# Designing a minibinder for shikimate kinase

The target is shikimate kinase from the FCB group of bacteria.

Target sequence: MAKNTIALAGAPCSGKTSVGRILSLYLNAKFIDTDLLIERKTGHTVPWIFRHQGEIAFRKIETEILSDIFGKTSVTTVVALGGGTLLNMDNLILVKENALLFTLAASVNTLVARDCGNRPLASDSHAFRQLMRQRKQHYLSLGNPIDTDNRSAEQVASAIMTAVLPLLSR

Starting binder sequence: DKRLRQLKAALKRLLDRVAQAKNPKDVKEYAKIAKHLAKELKKYDPKAFEKFKKKNPKKFAEMYKKAKKQ

Folding the sequences together gives this model.
Amino acid sequence: MAKNTIALAGAPCSGKTSVGRILSLYLNAKFIDTDLLIERKTGHTVPWIFRHQGEIAFRKIETEILSDIFGKTSVTTVVALGGGTLLNMDNLILVKENALLFTLAASVNTLVARDCGNRPLASDSHAFRQLMRQRKQHYLSLGNPIDTDNRSAEQVASAIMTAVLPLLSR
Amino acid sequence: DKRLRQLKAALKRLLDRVAQAKNPKDVKEYAKIAKHLAKELKKYDPKAFEKFKKKNPKKFAEMYKKAKKQ
């Protein structure tokens, strides 16, 4: 079966939501940011869920959301994933089986400089740098990297559009 | 030409969104995205770009106005 879902992975602050929104406009596709969808469905922020329910519960919520998204893939869809979503093996398998996966790559210095403000596992730049070093091999293992250093979100989305156009039906 | 068709279609959709959107943050975002697509189209096929621009003069003027630098 041809895939019509594009998934964006990458570290926090790598630009997944901004790039994903722009890419969906380029492709006339549905856009879903899984963290935002979780917040709408639960009524709680991602940091609140981590603090009060823990990571294991949060990853189960992610699995349920992903299963629902992939069960409804009749239209081209762009999905922006959370920074830790694919550390969970069930989520990794679901995404690899159901979507064209691209990983937004950025240097740690670039990620720190972007100051996106939503880092549920790290609250300052030192802790965030340590977390990103710990996760470096994870992001490298996901494949299909797209470099974001010194590029606008529009430029990154254009690169992904060029890569996926041959893979999508007309 | 698949890329030409995609660039023209995406630009048309973004110009329409600039004209129709009511939220000022969305209008500015769409205008910036449309400006980038216009540059890509101009680089890819300058003759098609000029033809497209001449067919859409009001929407191009609005795009540039709304994408103003900050």

All structures and binding changes described here are computed predictions, not experimental observations.

## The face opposite target R21 to N28

Q: Step 1 makes E29->T + Y30->Q + H36->N in the binder's helix 2. How does it compare with the reference, the best design so far?

A: It gives a large predicted loss. In the reference, still the starting design, E29 forms a salt bridge with target R21, Y30 rests on target L25, and H36 touches target E154 and Q155 while hydrogen-bonding to S158. The shorter replacements may weaken all these sites, but the variant cannot be placed reliably.

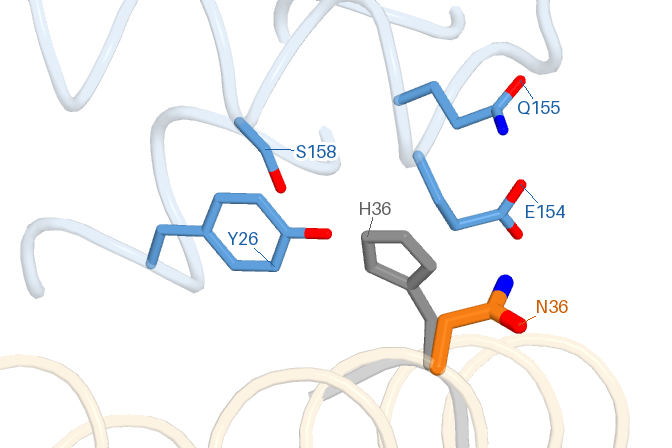
H36->N, overlaid on the earlier pose, with the old side chain gray, the new one orange and target Y26, E154, Q155 and S158 blue. Here and below, any dashes link polar atoms that lie close in one sampled model; the text follows the consensus of the predictions, so the two can differ.

Q: What does step 2, R13->K + I33->F + L37->Y, do?

A: The predicted loss is large, and the binding geometry becomes uncertain. Binder R13 hydrogen-bonded to the backbone of target L25 and Y26, which lysine may not reproduce. Binder I33 and L37 both met target Y26, where aromatic replacements could be too bulky.

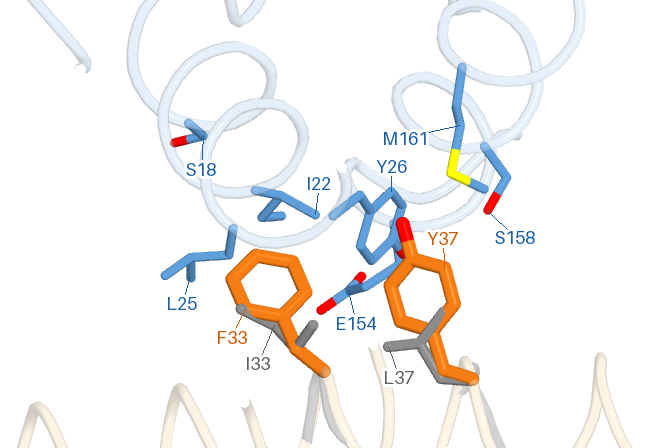
I33->F + L37->Y, overlaid on the earlier pose, near target I22, L25 and Y26.

Q: Step 3 tries R13->S + R17->F in helix 1. What follows?

A: A large predicted loss follows, with no dependable pose. Serine may be too short for R13's backbone hydrogen bonds, while phenylalanine puts a rigid ring where flexible R17 lay against target L25.

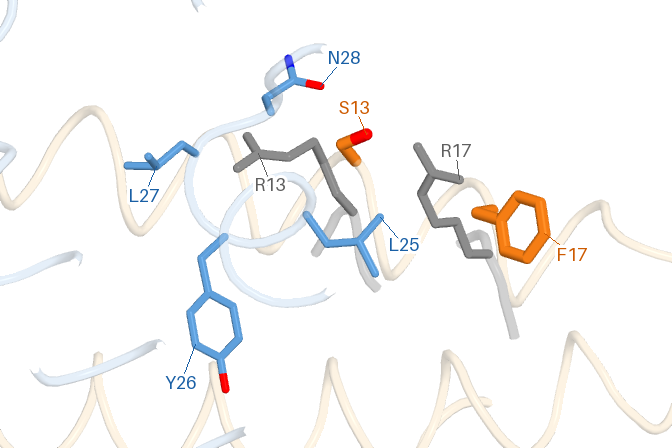
R13->S + R17->F beside target L25, Y26, L27 and N28.

Q: How does L14->N + D26->N + Y30->I fare in step 4?

A: It brings a large predicted loss and an unresolved placement. Binder L14 only grazed target L25, and D26 had no stable partner. Removing Y30's ring from L25 could matter, as could putting polar asparagine in place of helix-friendly leucine.

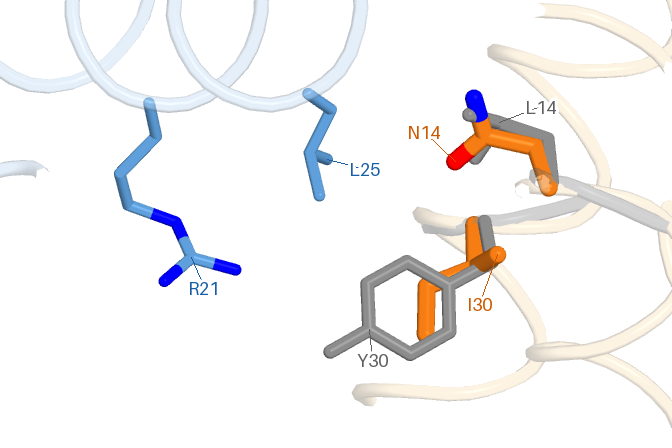
L14->N + Y30->I, overlaid on the earlier pose, near target R21 and L25.

## Around target Y26 and the C-terminal helix

Q: Step 5 combines Q6->L + Y30->G + H36->R. What is the result?

A: The result is a large predicted loss, without a trustworthy pose. Leucine should suit the hydrophobic target M161 and L165 that binder Q6 touched. However, glycine removes the side chain facing target L25 and tends to destabilize helices, and arginine may fit H36's site poorly.

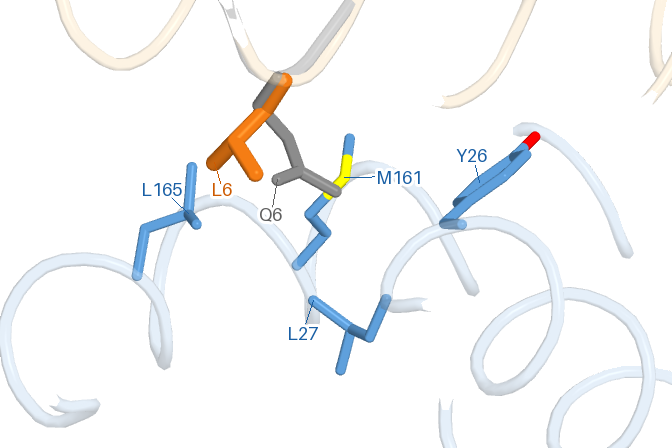
Q6->L, overlaid on the earlier pose, near target M161 and L165.

Q: And D26->N + H36->Q, in step 6?

A: This pair shows a large predicted loss and no settled binding mode. Since binder D26 made no lasting contact, suspicion falls on losing the H36 ring beside target E154, Q155 and S158. Removing D26's charge could also contribute.

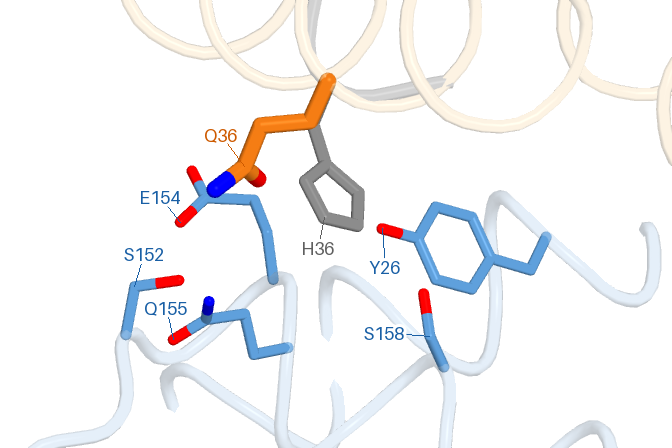
H36->Q, overlaid on the earlier pose, near target E154, Q155 and S158.

Q: What comes of R13->L + I33->L in step 7?

A: A predicted loss, milder than the earlier ones, though the pose is again unreliable. Leucine's side chain cannot make R13's hydrogen bonds to the target backbone. At binder position 33, it keeps isoleucine's bulk but changes the shape presented to target I22 and Y26.

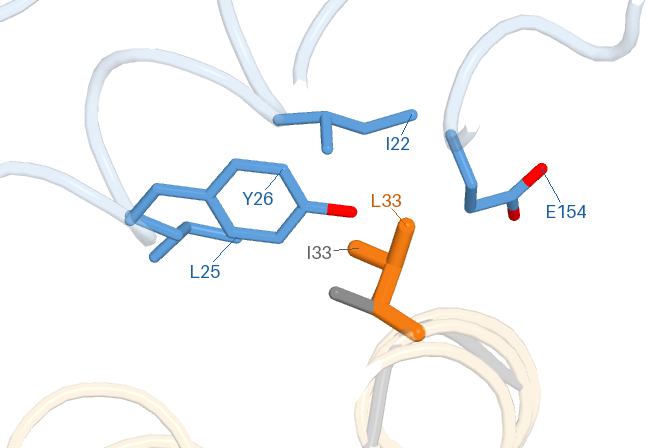
I33->L, overlaid on the earlier pose, near target I22, L25 and Y26.

Q: Step 8 introduces R5->Q + Y30->L + H36->F. How does it do?

A: It suffers a large predicted loss, leaving its position on the target unclear. Binder R5 had no regular partner, and leucine offers target L25 less surface than Y30 did. Phenylalanine keeps a ring at position 36 but cannot hydrogen-bond to target S158.

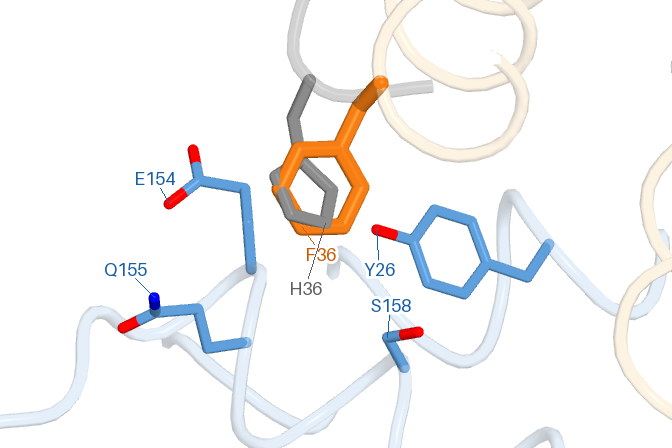
H36->F beside target Y26, E154, Q155 and S158.

Q: What happens with I33->M + L37->Y in step 9?

A: The model returns a large predicted loss and no firm pose. Methionine is flexible but still sizeable, and tyrosine enlarges position 37, so crowding at target Y26 is plausible. L37->Y is shared with step 2 but is never tested alone.

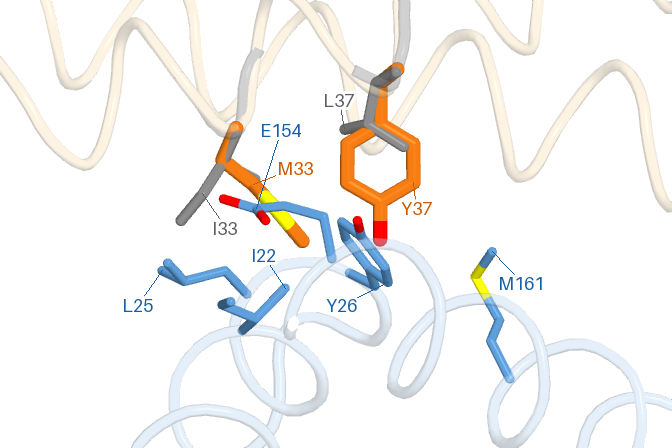
I33->M + L37->Y, overlaid on the earlier pose, near target I22, Y26 and M161.

## Early helix 1 and the middle of helix 2

Q: Step 10 changes charges with R5->E + Q6->K. What is the effect?

A: Predicted binding is essentially unchanged, and the starting design remains the reference. Binder position 5 still has no steady contact. K6 keeps Q6's contact with target L165, presumably through its hydrocarbon stem, but drops the one with M161.

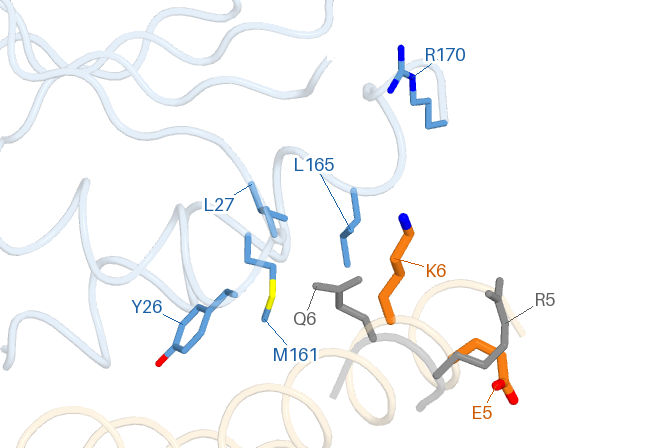
R5->E + Q6->K near target M161, L165 and R170.

Q: Where does D16->N + A31->V + I33->A lead in step 11?

A: To a large predicted gain, and this variant becomes the reference. Binder A33 still touches target Y26 but no longer I22, while binder K32 now reaches target E154. A smaller residue at 33 may let helix 2 sit more comfortably. Positions 16 and 31 make no stable target contact before or after, but could act indirectly.

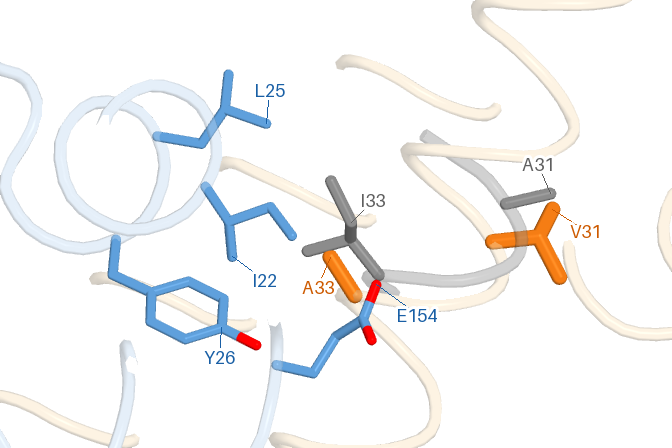
A31->V + I33->A near target I22, L25, Y26 and E154.

Q: Step 12 adds K2->W + E29->R + L37->F. How does that compare?

A: A large predicted loss results, and the pose becomes doubtful. Replacing binder E29 with arginine sets a positive charge against its former partner, target R21. The new rings may also be awkward where binder K2 met target L165 and L37 met Y26.

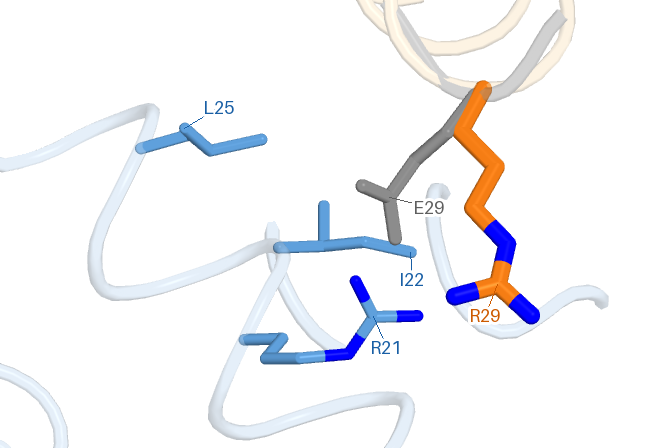
E29->R, overlaid on the earlier pose, near target R21, I22 and L25.

Q: What does Q6->L + R13->N + K32->R yield in step 13?

A: It yields a predicted gain, so all three substitutions enter the reference. Binder L6 keeps the contacts with target M161 and L165, using a better-matched hydrophobic side chain. N13 still touches target N28, while the backbone hydrogen bond shifts from target Y26 to L25. R32 touches target E154 without the salt bridge K32 had, and A33 loses contact with Y26. L6 is a plausible contributor, though its presence in step 5 shows that it guarantees nothing.

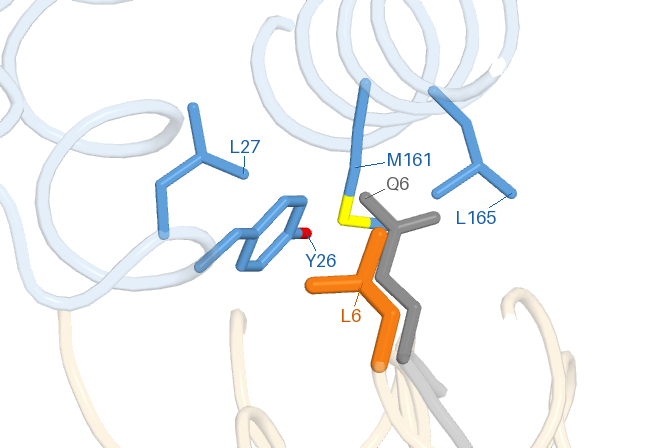
Q6->L beside target Y26, L27, M161 and L165.

## Beside target L25 and Y26

Q: Step 14 tests A10->P + Y30->R. What is the outcome?

A: The outcome is a predicted loss. Binder P10 keeps target Y26 and adds M161, R30 stays on L25, and A33 regains Y26. Yet along helix 1, K2 leaves target S169, L6 leaves M161, and N13 loses its hydrogen bond to L25. Proline, which lacks a backbone NH, may distort that helix.

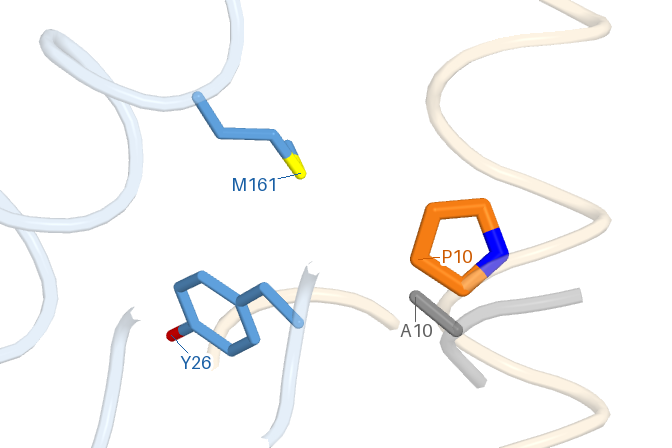
A10->P beside target Y26 and M161.

Q: How does the binder respond to E29->V + L37->A in step 15?

A: There is no clear predicted gain or loss, and the reference stays. Binder V29 loses the salt bridge to target R21, and A37 only brushes target Y26. New contacts may compensate: binder D26 pairs with R21, L6 reaches target L27, and K2 hydrogen-bonds to the backbone of target L168.

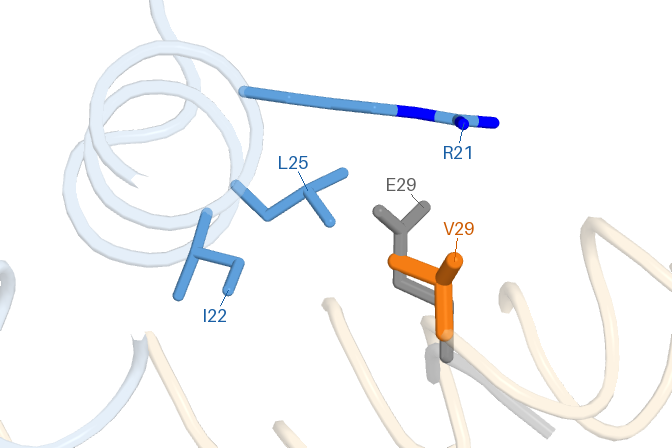
E29->V near target R21, I22 and L25.

Q: What about L14->V + Y30->R in step 16?

A: This pair earns a predicted gain and is kept. Binder V14 touches only target L25, where L14 also touched Y26, and R30 takes over Y30's contact with L25. Binder A10 gains target M161, A33's backbone hydrogen-bonds to target Y26, and N13's bond moves from L25 to Y26, while K2 leaves S169. The smaller valine may allow better seating. Because R30 also appears here, proline is the likelier cause of step 14's loss.

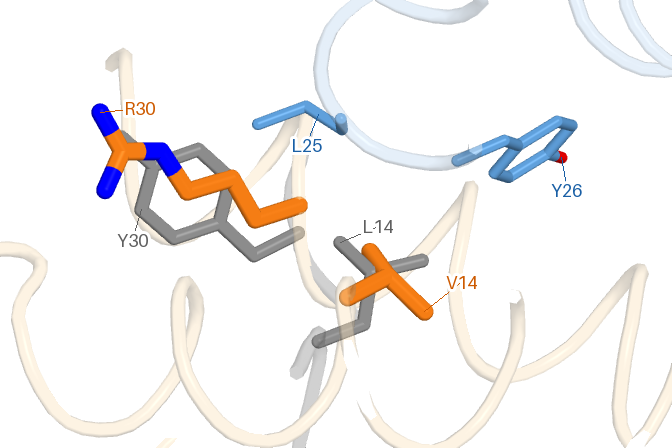
L14->V + Y30->R beside target L25 and Y26.

## The whole interface

The best design comes from step 16 and carries Q6->L + R13->N + L14->V + D16->N + Y30->R + A31->V + K32->R + I33->A. It shows a large predicted gain over the start, with a confidently modelled interface.

Final binder sequence: DKRLRLLKAALKNVLNRVAQAKNPKDVKERVRAAKHLAKELKKYDPKAFEKFKKKNPKKFAEMYKKAKKQ

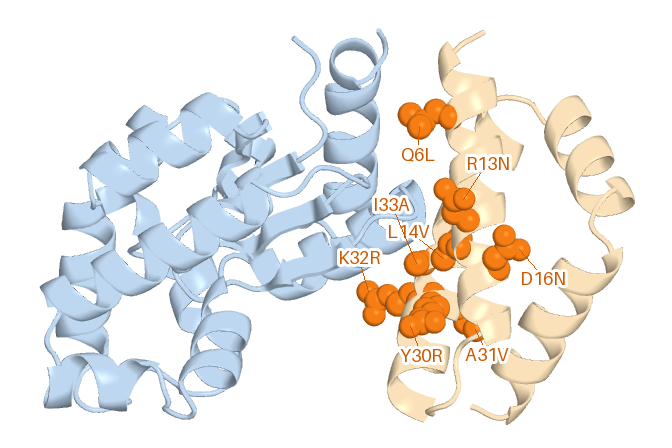
The final complex, with the target pale blue, the binder pale orange and the changed side chains as orange spheres.

What does this target want? Substitutions always came in groups, so preferences at single positions are inferences. The predictions favor a close fit around target L25 and Y26, with small binder residues A10 and A33 against Y26, and L37 alongside. Binder V14, R17 and R30 cover L25, the arginines presumably using their hydrocarbon stems. Hydrophobic L6 suits target M161 and L165.

Around this core, the favored design uses polar partners. Binder N13 bonds to the backbone of target Y26, E29 pairs with R21, R32 pairs with E154, and E40 hydrogen-bonds to S158. Binder H36, against target E154 and Q155, is worth keeping, since every variant replacing it shows a large predicted loss. E29 and L37 appear more negotiable.

The predictions argue against bulky residues at binder position 33, aromatic rings at 37, proline at 10, and a positive charge at 29 facing target R21.